Reading the interface of a helical minibinder

The starting design is a 66-residue minibinder with two helices, and the model cannot place it against its target with any confidence. That target is an Immunity protein 30 domain-containing protein from an unclassified Streptomyces, possibly just one domain of it.

Target: MDAITAECVVAEFMRQVPGARDVLDDIRERDPGLGDDWERGNAPDLLEFFLSAFSGPVLLPLLQDESATPDDLEPCFRYLEGLCLNEETYFRSSVEFGILEQFLESREMVLRAYARSLPKTRERVTGMLSQYPDTYAGIRGDLDSVDGV

Starting design: EEFFRARRGVREERREPYKELERVYFERRREVREFGEDNDIDPEEVEELLDEIDEAFEEELREIRQ

All structures and binding effects described here come from computer prediction, not from the laboratory. Each trial mutates the binder and is compared with the best design so far, called the parent sequence.

What happens with Y25F, which removes a hydroxyl from a ring on helix 1?

Prediction: The modelled interface improves. The binder now takes up a defined position, yet F25 makes no consistent contact with the target, so the contacts leave the gain unexplained. Y25F enters the parent sequence.

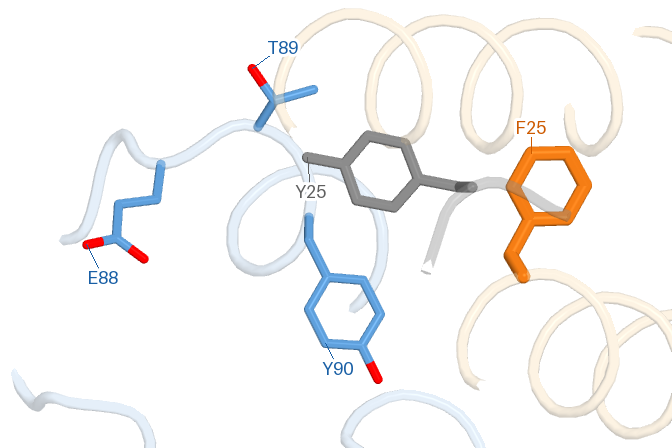
Y25F near target E88, T89 and Y90, with the old side chain gray, the new one orange and target residues blue. These views use one predicted model apiece and draw its polar contacts as dashes; only those that persist from model to model count as bonds in the text.

How does R7K, an exchange of positive side chains early in helix 1, compare?

Prediction: Computed binding is essentially unchanged. R7 forms a salt bridge with target E101 and touches L104, whereas lysine rests against target Y132 and hydrogen-bonds to it. One set of contacts seems to offset the other, and R7 stays.

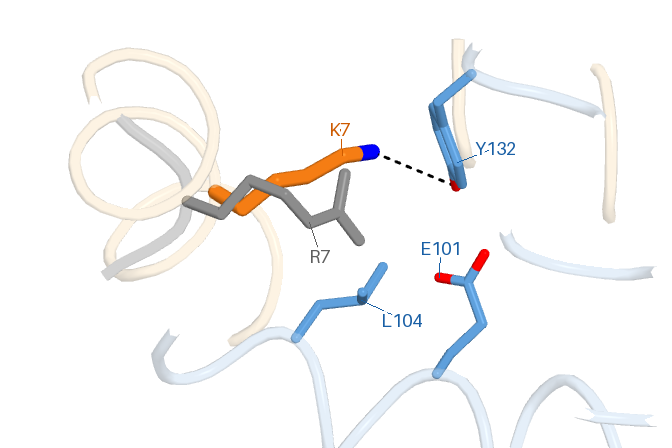
R7K with target E101, L104 and Y132.

What about E22Q and F26L on helix 1, with D54L on helix 2?

Prediction: The variant is less likely to bind, by the model, and has no reliable placement. In the parent sequence, E22 hydrogen-bonds to target Y90 and the backbone of L46, L47 and E48, despite the nearby negative charges of D45 and E48. F26 lies against target D45 and Y90, and D54 against T89. Glutamine would remove the repulsion but could weaken those hydrogen bonds, though no mutation is tested alone. The set is discarded.

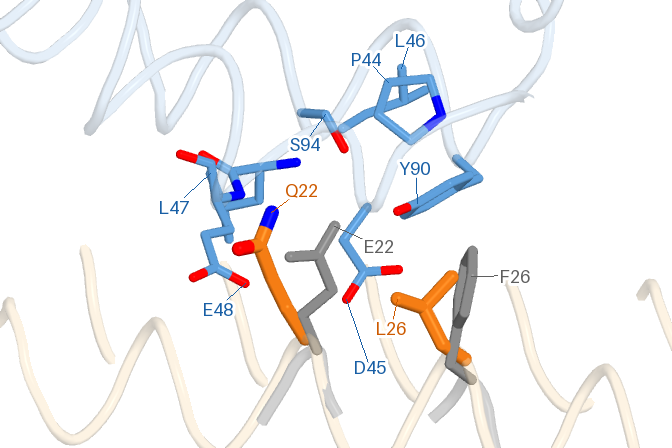
E22Q and F26L laid onto the earlier pose, with target D45, L46, L47, E48 and Y90.

Suppose helix 1 takes F3L, Y18K and K19R together. What follows?

Prediction: Computed binding goes down, and the pose becomes uncertain. Before the change, F3 touches target L104, Y132 and T135, Y18 sits among L47, L51 and F97, and K19 meets E48. A charged lysine in the greasy surroundings of Y18 is a plausible cause, but an unproven one. None is kept.

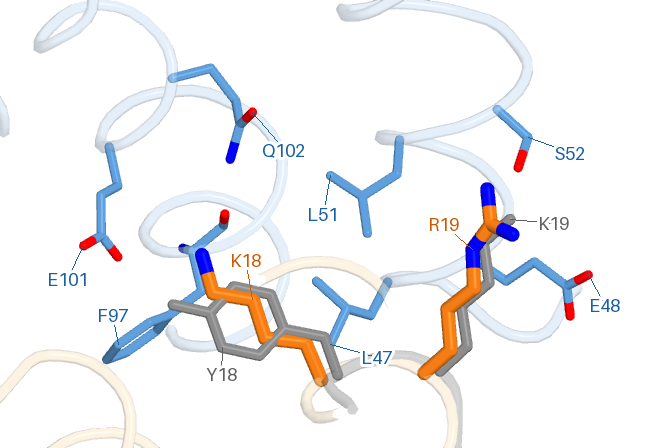
Y18K and K19R laid onto the earlier pose, with target L47, E48, L51 and F97.

How does the binder respond to an aromatic ring at position 7, with R7Y?

Prediction: The modelled interface deteriorates, leaving no dependable pose. Tyrosine cannot reproduce the salt bridge to target E101, but lysine gives that up without penalty. The position may therefore prefer a flexible, positive side chain to a rigid ring. R7 remains.

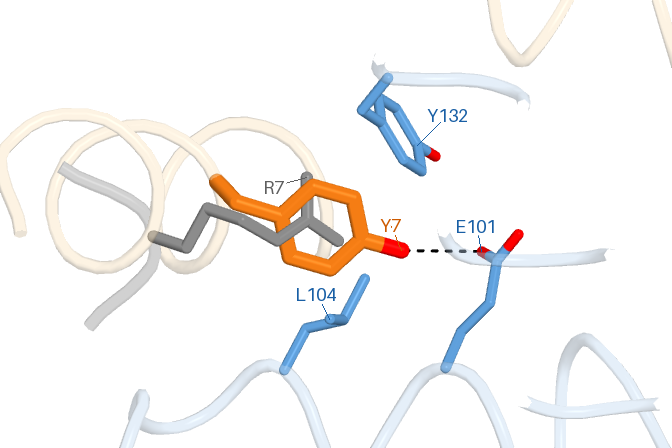
R7Y with target E101, L104 and Y132.

What do the larger side chains of D54M, E58W and L61Y do on helix 2?

Prediction: This is expected to be a weaker binder, and its placement is unresolved. In the parent sequence, D54 touches target T89, E58 forms a salt bridge with R92 and a hydrogen bond with S93, and L61 contacts F97. Crowding or lost polar pairing could be responsible, and all three are dropped.

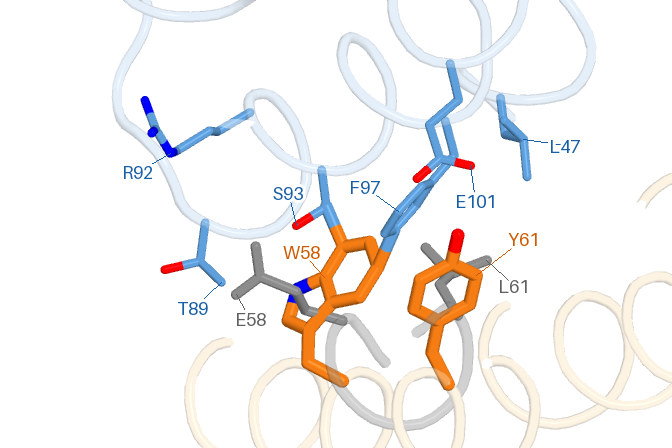
E58W and L61Y with target T89, R92, S93 and F97.

What is the effect of E1S, in the loop at the binder's very beginning?

Prediction: Computed binding goes up. E1 has a salt bridge with target R107, while serine makes no lasting contact. Elsewhere, K19 gains a salt bridge with target E48 and R15 loses a hydrogen bond to the backbone of L51. These exchanges do not clearly explain the gain. E1S is carried forward.

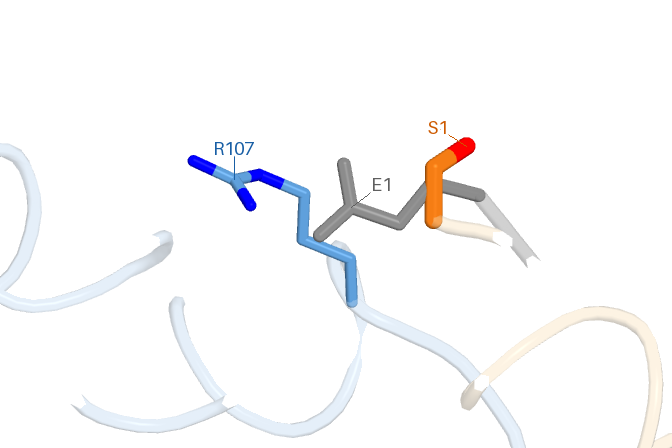
E1S with target R107.

How do K19R and E22N on helix 1 fare alongside R65Y at the end of helix 2?

Prediction: Computed binding falls sharply, and the model no longer settles on a pose. K19's salt bridge with target E48 and E22's hydrogen bonds are both at stake. So are R65's salt bridge with target E96 and its hydrogen bonds to Q131 and Y132. Short, neutral asparagine may be a poor substitute for E22, but the effects cannot be separated. The parent sequence stands.

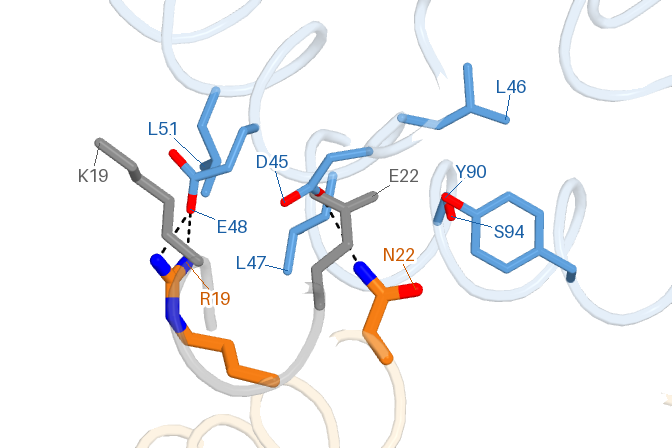
E22N and K19R with target D45, L46, L47, E48 and Y90.

What if Y18L alone exchanges a ring on helix 1 for a branched nonpolar chain?

Prediction: The design is less likely to bind, by the model. Leucine still touches target L47 and F97, but lacks tyrosine's contact with L51 and its hydrogen bond to E101. Although R8 gains a salt bridge with target E105, the site appears to reward a long ring with a polar tip. Y18 is retained.

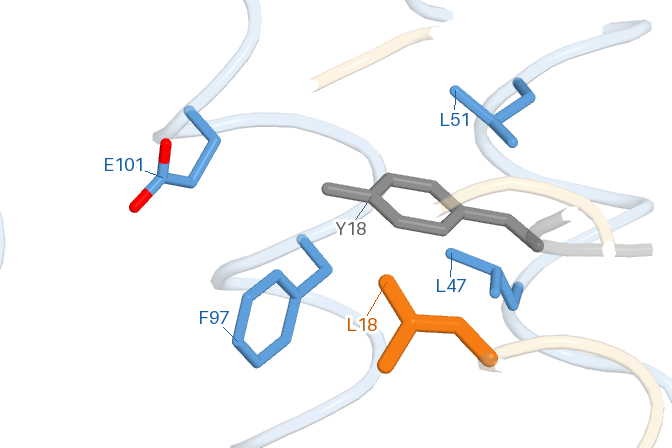
Y18L with target L47, L51, F97 and E101.

What comes of removing a helix 1 side chain altogether, with R14G?

Prediction: The modelled interface deteriorates. R14's salt bridge with target E101 disappears, and glycine offers nothing in its place. K19 also loses its salt bridge with target E48. Since glycine tends to destabilize helices, both charge and shape may contribute. R14 stays.

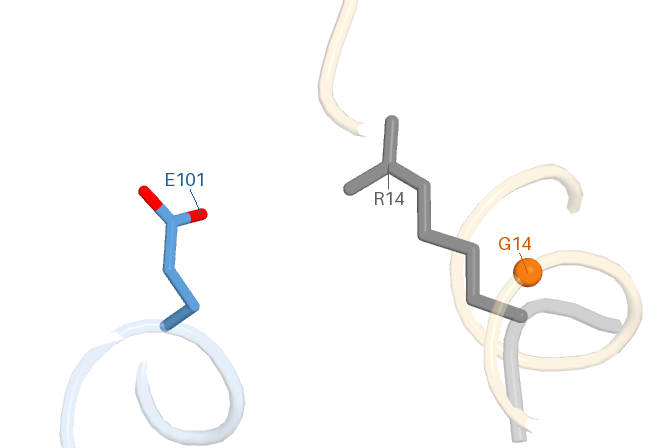
R14G with target E101.

Where does the combination of F4Y, K19R and F26L on helix 1 lead?

Prediction: It is expected to be a stronger binder. R19 preserves the salt bridge with target E48, and L26 touches D45 and Y90 just as phenylalanine does. Y4, however, lets go of the patch F4 occupies: target L104, S106, R107, V110 and T135. R15 gains a hydrogen bond to target Q102, but the contacts give no clear reason for the gain. All three are adopted, so K19R and F26L, both seen in poorer variants, are tolerated in this setting.

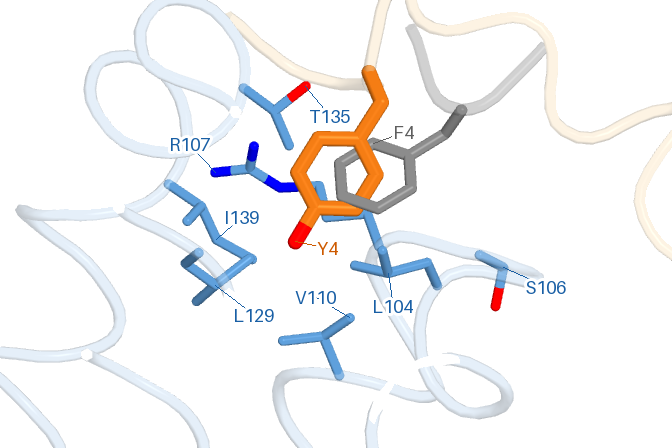
F4Y with target L104, S106, R107, V110 and T135.

What about three lysines, from R15K on helix 1 and E58K and R62K on helix 2?

Prediction: The modelled interface deteriorates badly. Position 15 trades its hydrogen bond to target Q102 for contact with L51. K58 leans on target T89, which E58 only grazes, and position 62 remains out of contact. The unmutated E22 loses its hydrogen bonds to target Y90 and the backbone of L46 and L47, which may account for much of the drop. The lysines are rejected.

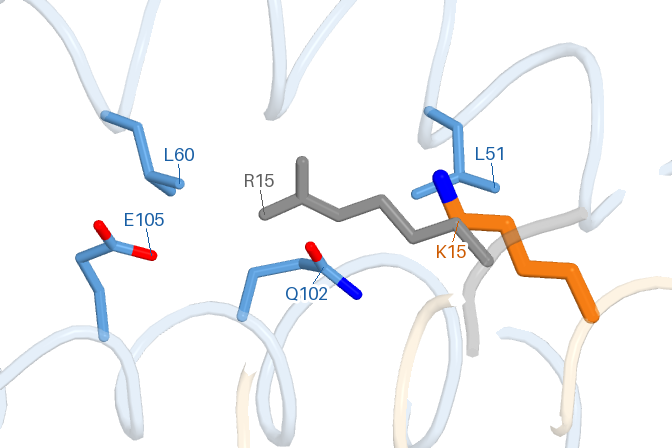
R15K with target L51, Q102 and E105.

How does a nonpolar side chain do at position 15, with R15L?

Prediction: Computed binding rises. The hydrogen bond to target Q102 gives way to contacts with L47 and F97, a greasy surface that plausibly suits leucine better than charged arginine or lysine. R14 also gains a salt bridge with target E96. R15L joins the parent sequence.

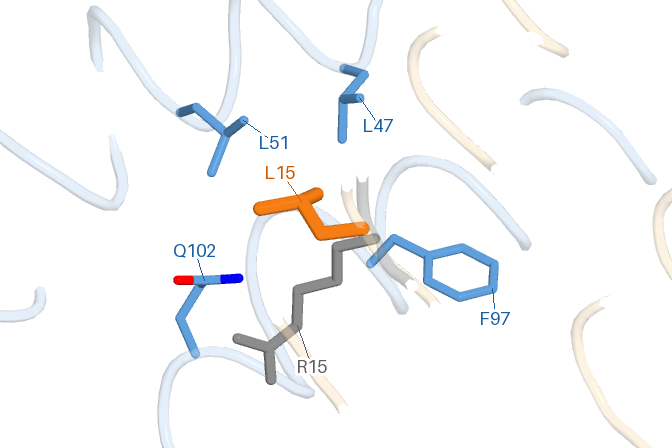
R15L, with the old binder laid onto the new pose, beside target L47, L51, F97 and Q102.

What results from Y18N, E22F and L26R, along one face of helix 1?

Prediction: The model rates binding as less likely, and the binder shifts position. By now Y18 lies against target L47, S93, S94 and F97 and hydrogen-bonds to S94 and the backbone of Y90; asparagine only brushes L47 and F97. F22 reaches much of that surface but lacks E22's hydrogen bonds. R26 exchanges contact with target D45 for a hydrogen bond to the P44 backbone. The new contacts apparently cannot repay the lost ones, and the set is abandoned.

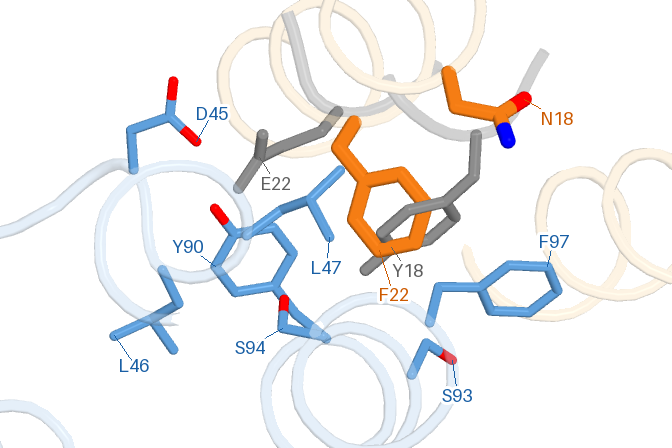
E22F and Y18N with target L47, Y90, S93, S94 and F97.

And E22I and F25I on helix 1, together with R65D on helix 2?

Prediction: A much weaker binder is expected, with no trustworthy pose. Isoleucine cannot supply E22's side-chain hydrogen bonds, and F25I removes a ring that now rests on target Y90. Aspartate puts a negative charge where R65 pairs with target E96. Any of these could hurt, and none is kept.

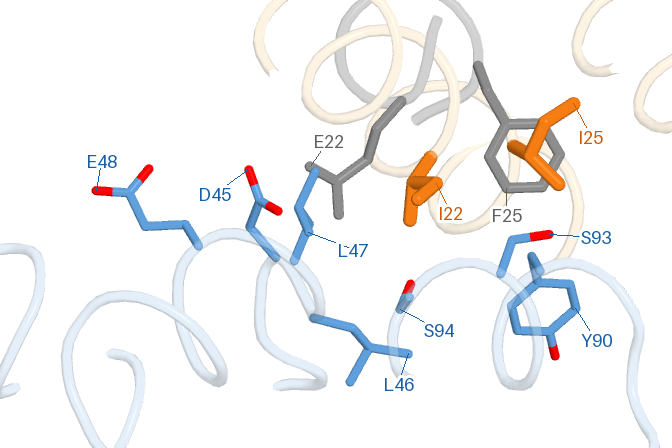
E22I and F25I with target D45, L46, L47 and Y90.

What happens when V10L and P17A on helix 1 accompany R65Y?

Prediction: The modelled interface improves. L10 keeps valine's contact with target Y132 but leaves E101 and L104, and R11 now touches all three. Y65 replaces the salt bridge to target E96 with packing against F97 and Q131. Position 17 has no stable target contact before or after, though replacing proline may steady the helix. Credit belongs to the group, and all three go forward.

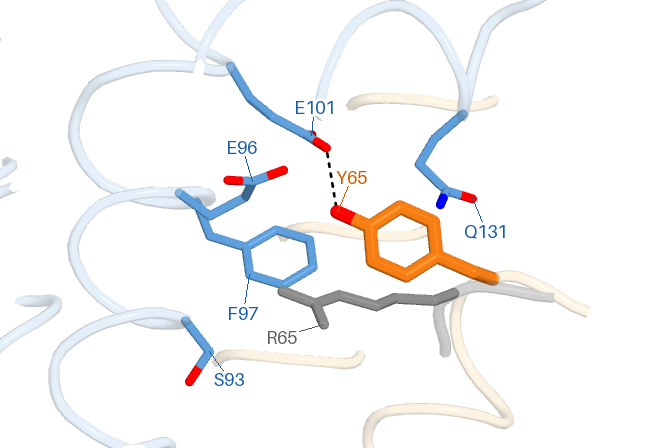
R65Y with target E96, F97 and Q131.

What do F3V and Y4F on helix 1 bring, along with V46L on helix 2?

Prediction: The design is more likely to bind, by the model. In the parent sequence, F3 fills the patch of target L104, S106, R107, V110, T135 and I139, while Y4 just skims E105. Now F4 takes over that patch and V3 lies against target D134 and T135. Binder position 46 stays clear of the target. Engaging both positions 3 and 4 may explain the gain, and the three mutations are retained.

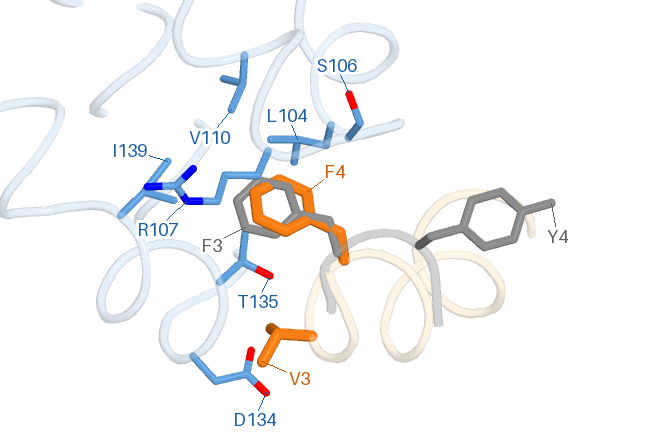
Y4F and F3V with target L104, V110, D134, T135 and I139.

What does E22D do, keeping the charge while shortening the side chain?

Prediction: Computed binding holds about level. Aspartate keeps the hydrogen bond to target Y90 and the contact with L47, but loses the hydrogen bonds to the L46 and L47 backbone and sits near negative D45. This suggests that an acid reaching Y90 can suffice. E22 stays.

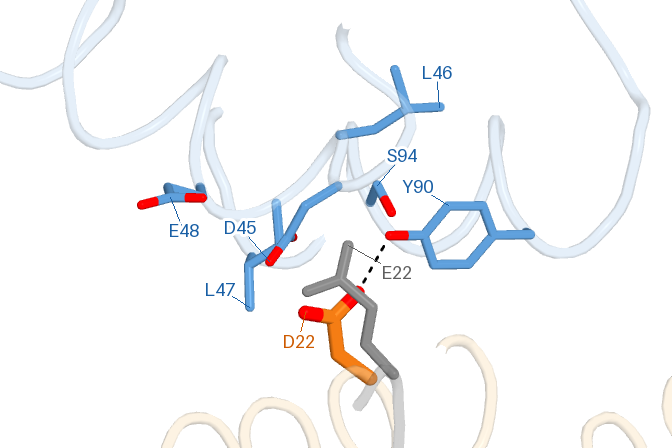
E22D with target D45, L46, L47 and Y90.

The best design overall carries E1S, F3V, V10L, R15L, P17A, K19R, Y25F, F26L, V46L and R65Y, with position 4 back to phenylalanine. It has a confidently modelled interface and is predicted to bind far better than the starting design.

Final design: SEVFRARRGLREERLEAYRELERVFLERRREVREFGEDNDIDPEELEELLDEIDEAFEEELREIYQ

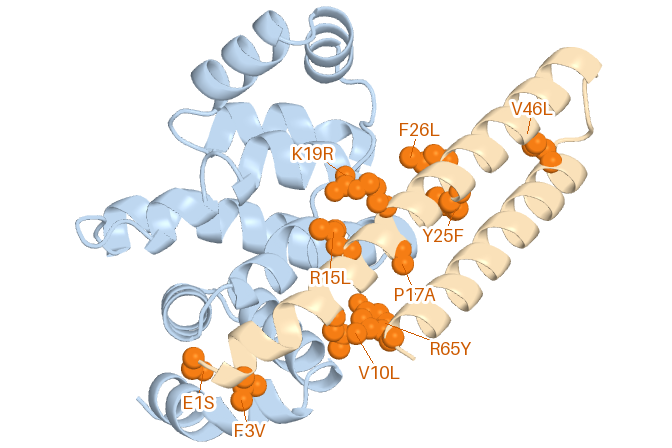
The final complex, with the target pale blue, the binder pale orange and side chains that differ from the start as orange spheres.

What, then, does this target want? The predictions favor a long helix that supplies most of the contacts. Near its beginning, a phenylalanine, best placed here at position 4, covers target L104, V110 and I139. Arginines follow: R7 pairs with target D134, R8 with E105, and R11 and R14 hydrogen-bond around L104 and Y132.

In the middle, the model favors leucine at 15 and tyrosine at 18 over target L47 and F97, with the tyrosine also hydrogen-bonding to S93 and S94. Position 22 seems to want an acid that reaches target Y90, which nonpolar F25 and L26 also touch. Helix 2 adds support, with F57 and E58 at target T89, L61 at S93, and I64 and Y65 at F97.

The predictions argue against tyrosine at 7, glycine at 14 and leucine at 18. Neutral replacements at 22, bulkier residues at 54, 58 and 61, and lysines at 15, 58 and 62 also look unfavorable, though those are tested only in combination.